# Redesigning a minibinder for 7,8-dihydroneopterin aldolase

The target is 7,8-dihydroneopterin aldolase from Bacteroidales.

Target sequence: MVKKQSMTITQSRIHLHDMRFYAYHGVIEQERRVGGEYIVSLCVDADLSRPVVSDSVNDTLNYAELYRVVAKEMSQPSCLLEHVAGRIGQRVLDNFPQVKTLNVRVTKCNPPMGADCKGASVEMTIER

Starting binder: GFSEEDQRAGINALRALIRYAEERGSTAAERRALLKNMTEEERRELIEKVLEGYTGSEEMKRELKELADEKIDYLAQ

Co-folded model of the target and the binder:
């Protein structure tokens, strides 16, 4: 083990970029029947000083488990994007005590084409 | 409810509908006009195509076609 390091990590983050889901969120019943494409981006602030030194998978934050948490919440319909984003945030905090701050963005893609936009997003920064 | 295979087939079909519109229109207005102006025959042919790989029951295939048909209407709004 290396013990002579003088560097200090002042901030470290894990990103899960643009996780794609087909999900059934929406206030309108038609939306809940037909579903749509969603993109979720998650950024968690966690102390990564130990795995930097140890090179041990047990000392880092497991992004497969983070993904599974997000996937589970996305599989349960909500009416509002804010509600599902909040559920994701709360579940990550519940399951990963080392996370103090996170950012979650939920994007609903391909709205009805009468609106000329690629989608709508809700983004939250959540602290313990 | 739907088996995992049926759900996957439905999702794949719905994704293919979105892709069909994106490939044929560079703006939302163009894609919307495409979908609104499809004849019933063109619409039926598209729905058949997006489900051509589905090997499940005819009853489920009919339900997936109805879902695809409703998705086209939703997108065209």
């Amino acid at each position: 083990m290396v013990k002579k390091q003088s560097m200090t990590i002042t901030q470290s983050r894990i990103h899960l970029h643009d996780m794609r889901f087909y999900a059934y969120h929406g206030v309108i019943e038609q939306e809940r029947r037909v579903g749509g494409e969603y993109i979720v981006s998650l950024c968690v602030d966690a102390d990564l000083s130990r795995p930097v030194v140890s090179d041990s998978v047990n000392d880092t934050l497991n992004y497969a488990e983070l993904y599974r948490v997000v996937a589970k919440e996305m599989s349960q319909p909500s009416c509002l994007l804010e509600h599902v984003a909040g559920r994701i945030g709360q579940r990550v905090l519940d399951n990963f005590p080392q996370v103090k701050t996170l950012n979650v963005r939920v994007t609903k893609c391909n709205p009805p084409m009468g609106a000329d936009c690629k989608g709508a997003s809700v983004e939250m920064t959540i602290e313990r | 409810g739907f088996s995992e295979e049926d759900q996957r087939a439905g999702i794949n079909a719905l994704r293919a509908l979105i892709r069909y519109a994106e490939e044929r229109g560079s703006t939302a207005a163009e894609r919307r006009a495409l979908l609104k102006n499809m004849t019933e025959e063109e619409r039926r042919e598209l729905i058949e195509k997006v489900l051509e790989g589905y090997t499940g029951s005819e009853e489920m295939k009919r339900e997936l076609k109805e879902l695809a048909d409703e998705k086209i209407d939703y997108l065209a709004q």

All structures and binding effects here are predicted, not measured, and may be mistaken.

## Trial 1: G to I at position 53, E to D at position 70

The variant ranks higher than the starting design and becomes the template, the design on which further swaps are made. In binder helix 4, E70 packs against target Q30 and V34 and forms a salt bridge with R33. The shorter D70 keeps all this and adds hydrogen bonds to Q30, a plausible source of the gain. Loop position 53 makes no lasting target contact with either side chain, but its effect cannot be separated out.

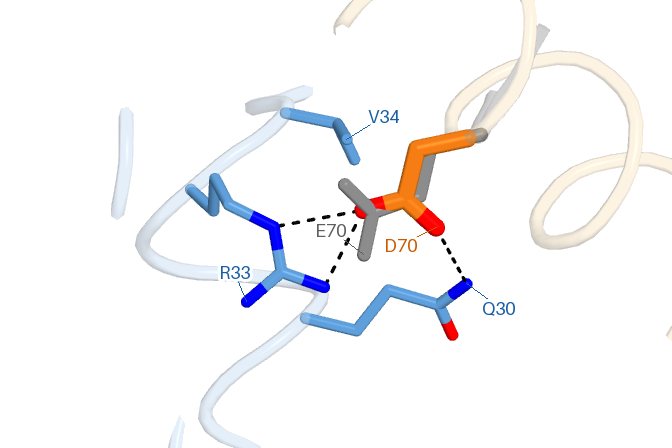
E to D at position 70 beside target Q30, R33 and V34, with the old side chain gray, the new one orange and the target blue. Dashes in these pictures mark polar contacts in a single prediction; the discussion ignores those that don't recur across predictions.

## Trial 2: G to V at position 10, A to M at position 13

This pair ranks far lower, and no reliable binding pose emerges. Both swaps enlarge small helix 1 residues that have no steady hold on the target, so the contacts do not explain the drop.

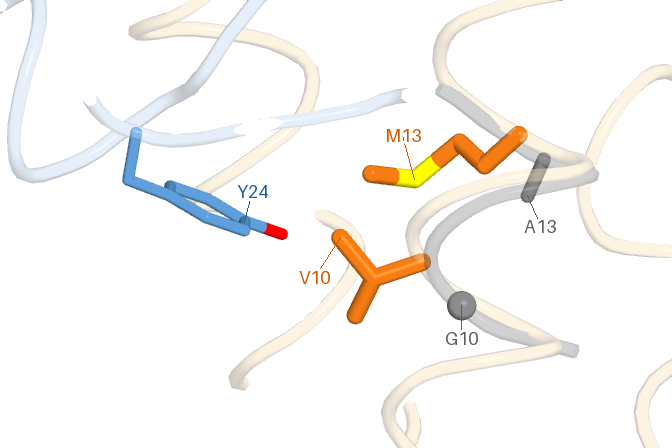
V10 and M13 near target Y24, laid onto the template's pose.

## Trial 3: L to V at position 14, R to F at 15, R to Q at 31, K to R at 71

The result ranks far lower, with no trustworthy pose. In the template's helix 1, L14 and R15 lie against target Y22, and R15 pairs with target E37. Valine has less reach, and phenylalanine has no charge. Binder K71 in helix 4 hydrogen-bonds to the backbone of target G35, where arginine's broader tip may fit poorly. Binder R31, in helix 2, only grazes the target.

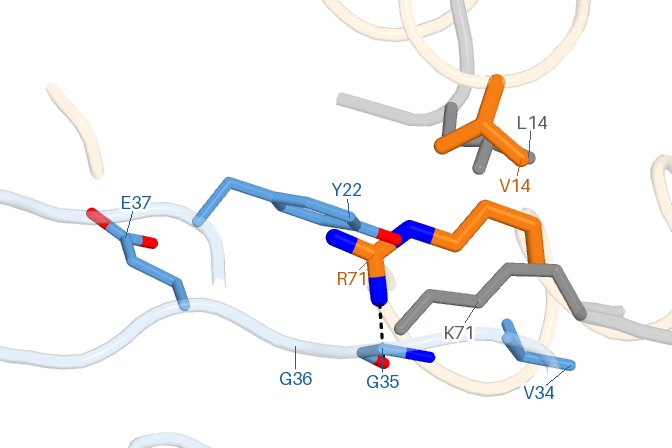
The swaps to R71 and V14, with target Y22, V34, G35, G36 and E37.

## Trial 4: I to N at position 11, R to Y at position 31

These swaps rank far lower and leave the binder's placement uncertain. I11 in helix 1 rests on the ring of target Y22, a surface that polar asparagine probably covers less well. A bulky tyrosine replacing binder R31, at the fringe of target N110, could also contribute.

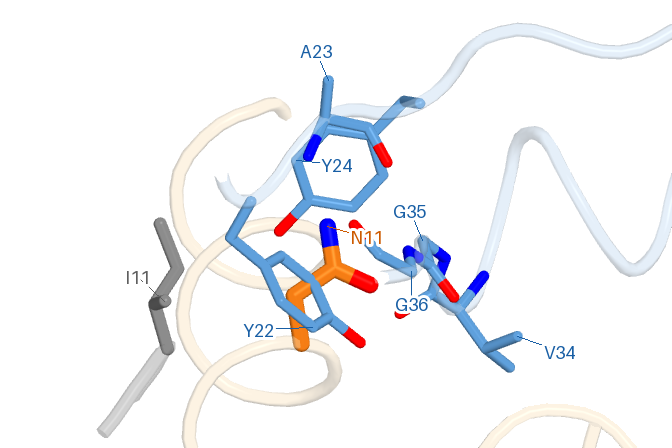
I to N at position 11, laid onto the template's pose near target Y22, Y24 and V34.

## Trial 5: L to K at position 14, T to K at 27, R to S at 31, Y to H at 74

The design ranks far lower and has no dependable pose. Lysine puts a charge where binder L14 meets target Y22. Histidine shrinks Y74, the helix 4 residue that spans target Q30, E31, V34 and P112 and hydrogen-bonds to E31. These seem likelier causes than the swaps at peripheral binder T27 and R31.

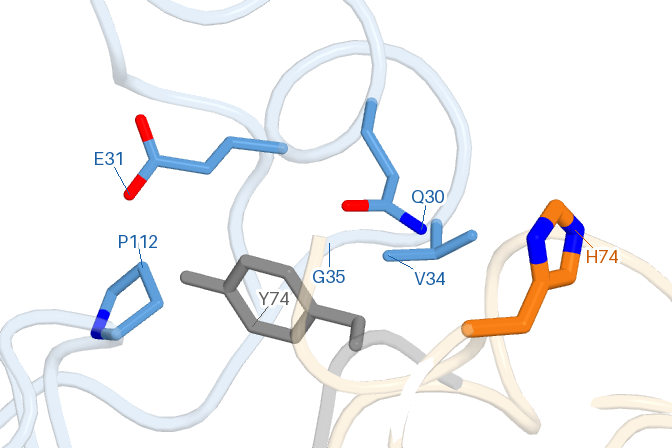
Y to H at position 74, laid onto the template's pose among target Q30, E31, V34 and P112.

## Trial 6: R to I at position 32, Y to R at 74, Q to R at 77

Again the variant ranks far lower, without a convincing pose. R32 in helix 2 donates hydrogen bonds to the backbone of target G114 and A115, which an isoleucine side chain cannot do. The binder also gives up the Y74 ring and its terminal Q77, a hydrogen-bond partner of target Q30.

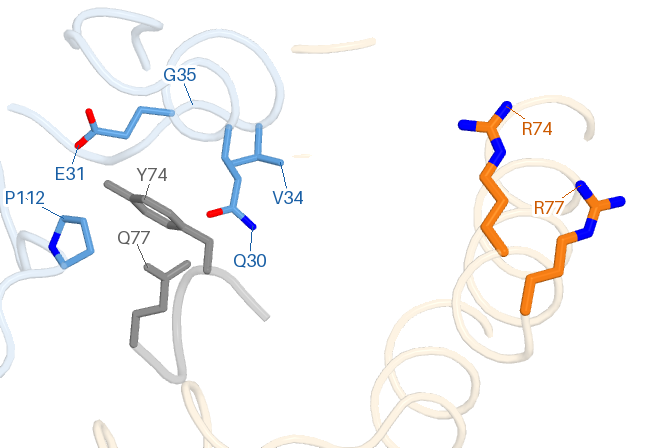
R74 and R77, laid onto the template's pose near target Q30, E31, V34 and P112.

## Trial 7: E to R at position 22, Y to F at 74, Q to N at 77

The combination ranks far lower, and its pose is unresolved. F74 retains the ring but lacks the hydroxyl suited to bonding with target E31, while N77 may fall short of target Q30. Binder position 22, in helix 1 near target N110, reverses charge too, so the hydroxyl alone cannot be blamed.

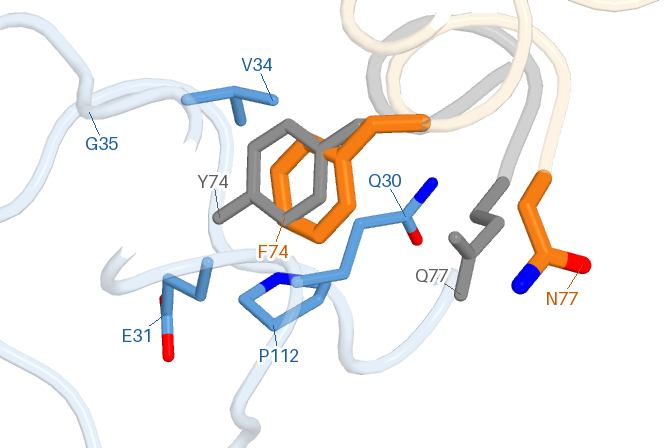
The swaps to F74 and N77, with target Q30, E31, V34 and P112.

## Trial 8: L to V at position 14, R to I at 15, K to R at 71, Q to R at 77

This set ranks far lower, with no credible pose. As in trial 3, the binder shortens L14 beside target Y22, loses the charge that pairs with target E37, and alters K71 at target G35. The repeat suggests that something in this group matters, without showing which part.

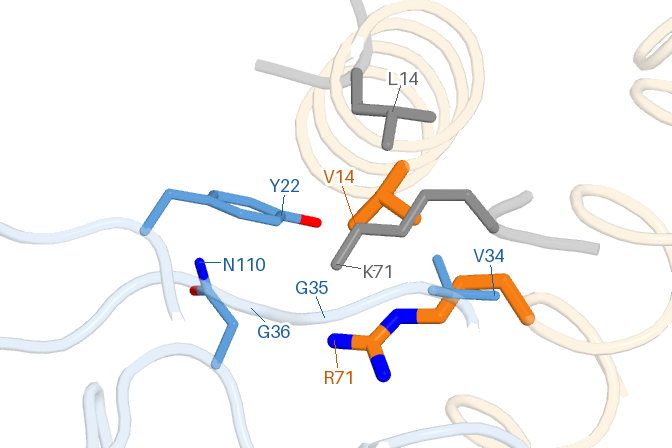
The swaps to R71 and V14, with target Y22, V34, G35 and N110.

## Trial 9: E to R at position 22, T to N at 27, R to Q at 32, D to E at 70

The variant ranks far lower. Binder R22 gains a hydrogen bond to target N110, but E70 loses those to target Q30. Binder Q32 packs on target M113 and G114 without arginine's backbone bonds, and loop residue N27 loses its light touch on target D116. The new bond apparently does not offset the losses.

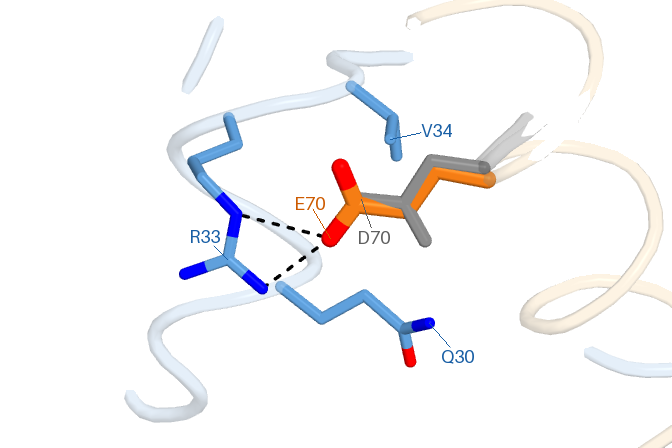
D to E at position 70 beside target Q30, R33 and V34.

## Trial 10: Y to F at position 20, T to N at 27, T to S at 55, D to E at 70

Here the design ranks lower. Binder E70 keeps the salt bridge to target R33 but drops the hydrogen bonds to Q30, the clearest loss. N27 now packs against target D116. Positions 20 in helix 1 and 55 in a loop have no stable target contact before or after.

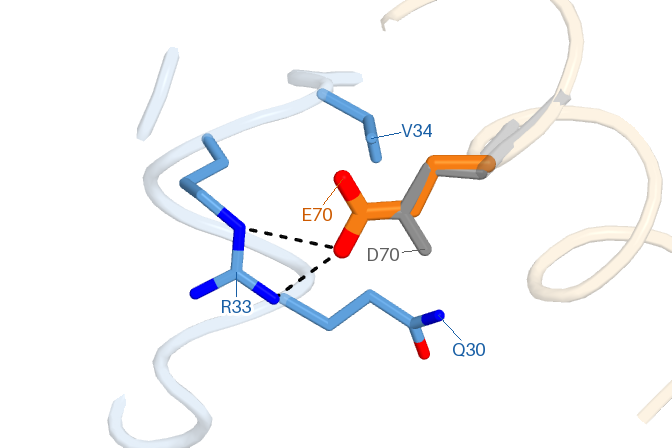
The swap to E70, with target Q30, R33 and V34.

## Trial 11: F to Y at position 2, L to I at 14, D to E at 70, D to E at 73

The template stays, as this variant ranks lower. Binder I14 still covers target Y22, suggesting that a similar hydrophobe can fit. E70 again lacks the bonds to target Q30, and binder L67 slips off target R33. Position 73 in helix 4 still just brushes Q30, and position 2 stays uninvolved.

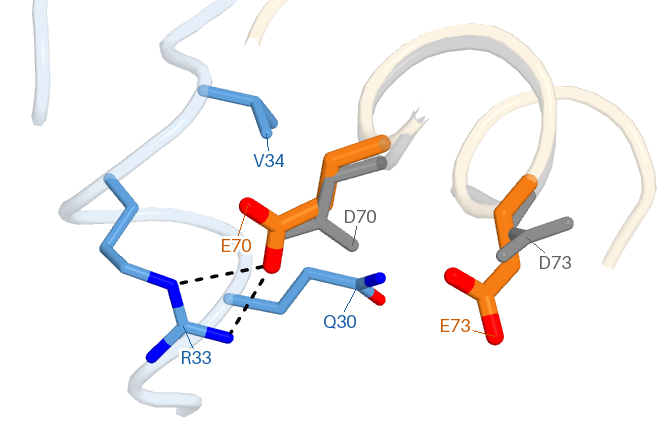
D to E at positions 70 and 73, near target Q30, R33 and V34.

## Trial 12: F to H at position 2, G to L at 10, D to E at 70

This design ranks higher and becomes the template. Binder E70 retains only its salt bridge to target R33, so the Q30 bonds are evidently dispensable in this setting. H2 makes no steady contact, and L10 only skims target Y24. Leucine favors a helix more than glycine does and might stabilize helix 1, but the contacts do not account for the gain.

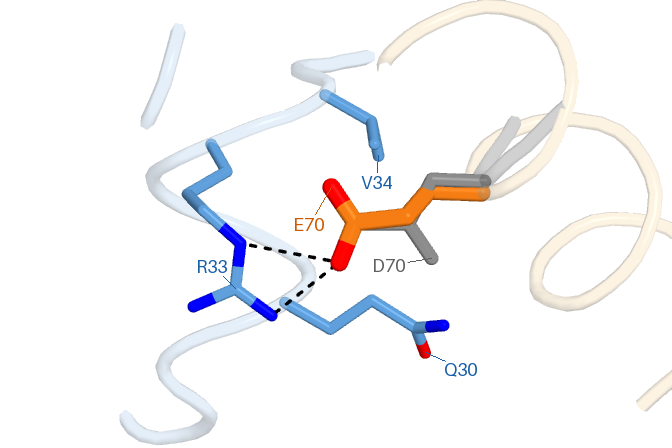
D to E at position 70, shown against target Q30, R33 and V34.

## Trial 13: Q to K at position 7, R to M at 31, R to I at 32, D to R at 73

The variant ranks far lower and finds no reliable pose. In this template, binder R31 hydrogen-bonds to target N110, and R32 to the backbone of target G114 and A115. Hydrophobic side chains cannot replace those bonds. The swaps at 7 and 73 add positive charge at the margins, near target Y24 and Q30, and may also matter.

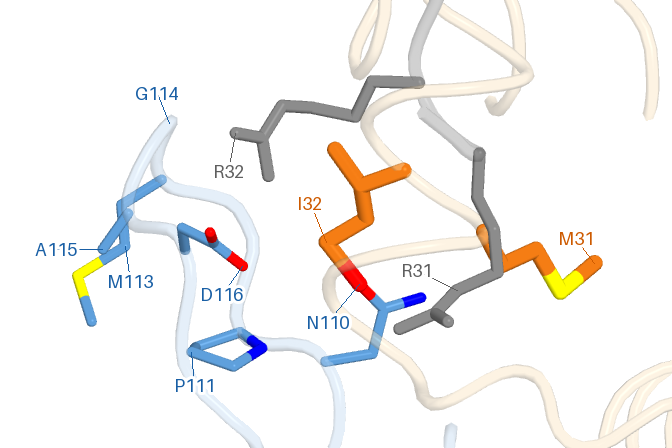
The swaps to I32 and M31, with target N110, M113, G114, A115 and D116.

## Trial 14: L to V at position 10, A to M at 13, S to K at 26, E to D at 70

These swaps rank higher and are all carried into the new template. D70 regains the hydrogen bonds to target Q30 and packs on V34 while holding R33. Binder R19 gains a salt bridge to target E37, although binder E22 now sits near that like charge and R32 loosens its grip on the target loop.

V10 only grazes target Y24, and neither M13 nor loop residue K26 makes steady contact. V10 and M13 also appear in trial 2, so their effect seems to depend on the surrounding sequence.

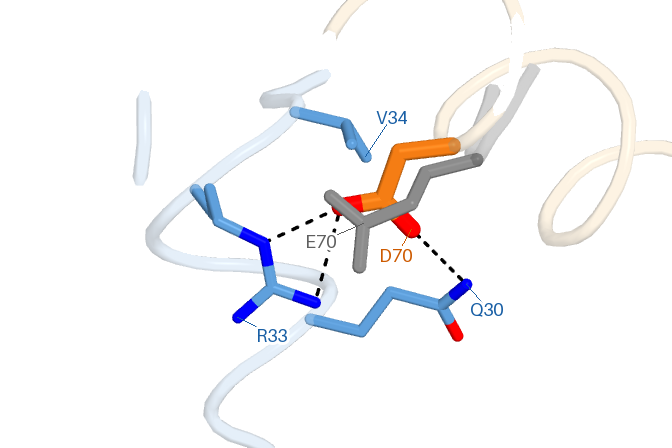
E to D at position 70 beside target Q30, R33 and V34.

## Trial 15: A to E at position 28, R to E at 32, K to N at 71

The result ranks far lower, with no dependable placement. Binder A28 in helix 2 sits against target D116, so acids at 28 and nearby 32 could be repelled. N71 is probably too short to replace lysine, which now hydrogen-bonds to target Y22 as well as G35.

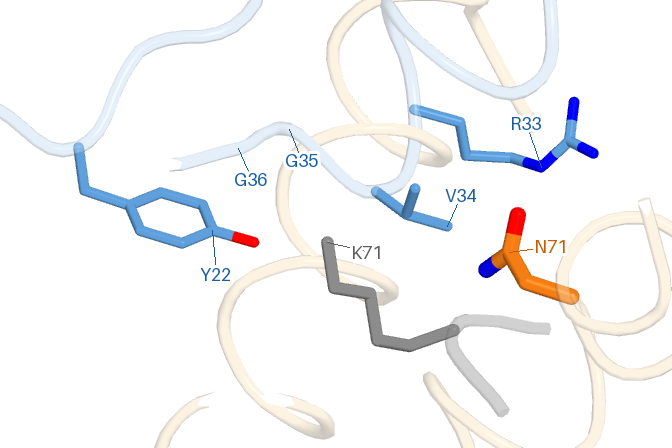
K to N at position 71, laid onto the template's pose near target Y22, V34 and G35.

## Trial 16: D to E at position 70, K to Y at 71, Y to E at 74

This rewrite of helix 4 ranks far lower and lacks a trustworthy pose. All the replaced residues pack on target V34 and make hydrogen bonds. E74 would put an acid beside target E31, and Y71 a rigid ring where lysine reaches the target backbone.

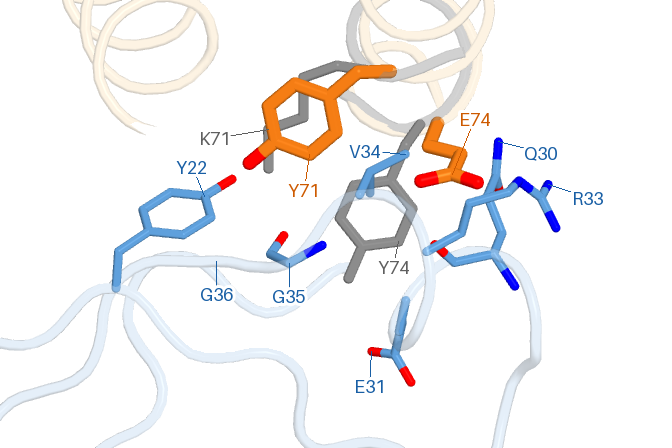
E74 and Y71, laid onto the template's pose near target Y22, E31, V34 and G35.

## Trial 17: R to E at position 19, L to I at 67, Y to F at 74

The design ranks far lower, its pose uncertain. In helix 1, E19 would turn attraction to target E37 into repulsion. In helix 4, F74 again lacks the hydroxyl for target E31, and I67 reshapes the contact with target R33 and V34.

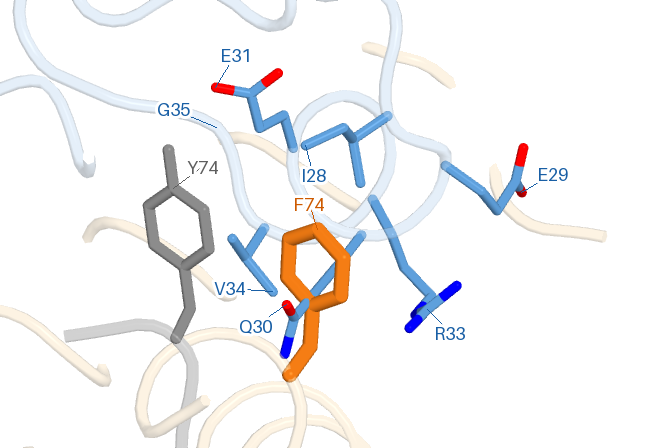
Y to F at position 74, laid onto the template's pose near target Q30, E31 and V34.

## Trial 18: T to L at position 27, L to F at position 67

The pair ranks far lower, with no convincing pose. L27 places a hydrophobe where threonine meets the charged target D116. F67 may fit less well than leucine against target R33 and V34. Either could be responsible.

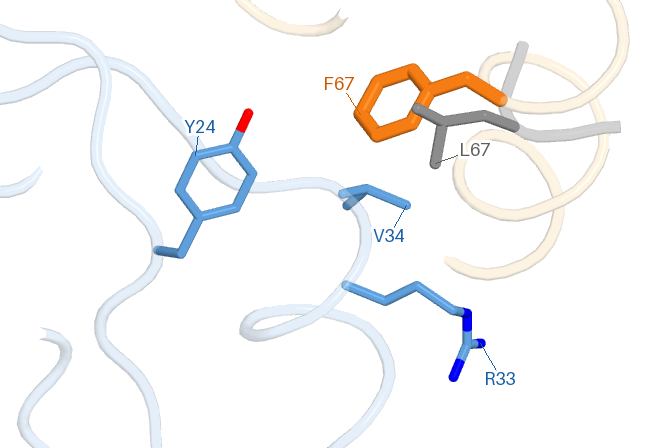
L to F at position 67, laid onto the template's pose near target Y24, R33 and V34.

## Trial 19: R to F at position 15, D to M at position 70

This variant ranks far lower. Binder F15 packs on target Y22 and E37, and M70 on target R33 and V34, but their salt bridges and the hydrogen bonds to Q30 disappear. Binder R19 also loses its pairing with E37. Packing alone appears a poor substitute at these charged sites.

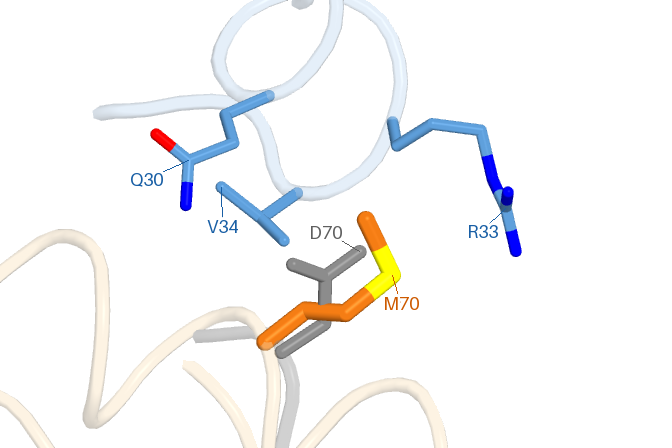
D to M at position 70 beside target Q30, R33 and V34.

## The best design

The template from trial 14 is the best overall. It ranks far higher than the start and has a confidently predicted interface. It carries H2, V10, M13, K26, I53 and D70, of which only D70 makes firm target contacts.

Final binder: GHSEEDQRAVINMLRALIRYAEERGKTAAERRALLKNMTEEERRELIEKVLEIYTGSEEMKRELKELADDKIDYLAQ

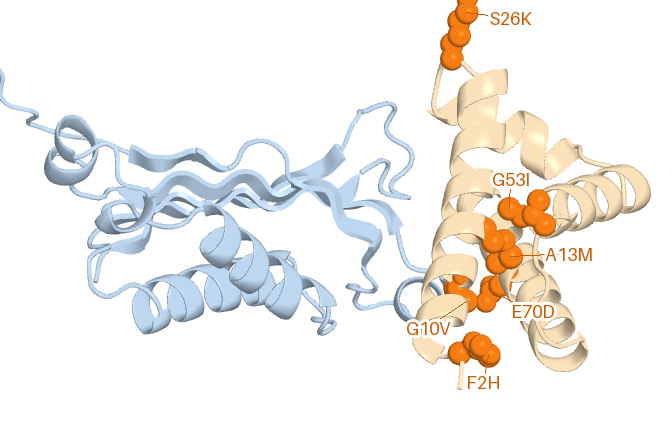
The final complex, with the target pale blue, the binder pale orange and side chains that differ from the start as orange spheres.

## What this target wants

Because swaps always come in groups, each preference is an inference. In binder helix 1, the predictions favor hydrophobic I11 and L14 against target Y22, and positive R15 and R19 facing target E37.

In helix 4, they favor L67 against target R33 and V34, and an acid at 70 to pair with R33. Aspartate there also bonds to target Q30, though glutamate can serve. K71 supplies a long donor for target Y22 and G35, while Y74 offers a ring for V34 and P112 and a hydroxyl for E31. At the edges, small T27 and A28 fit against target D116, and Q77 bonds to target Q30.

The predictions argue against placing new acids near target E31, E37 or D116, trading salt bridges for hydrophobic packing, and putting polar side chains at binder positions 11 and 14. Every variant that replaces K71 or Y74 ranks far lower, even when the replacement is chemically similar.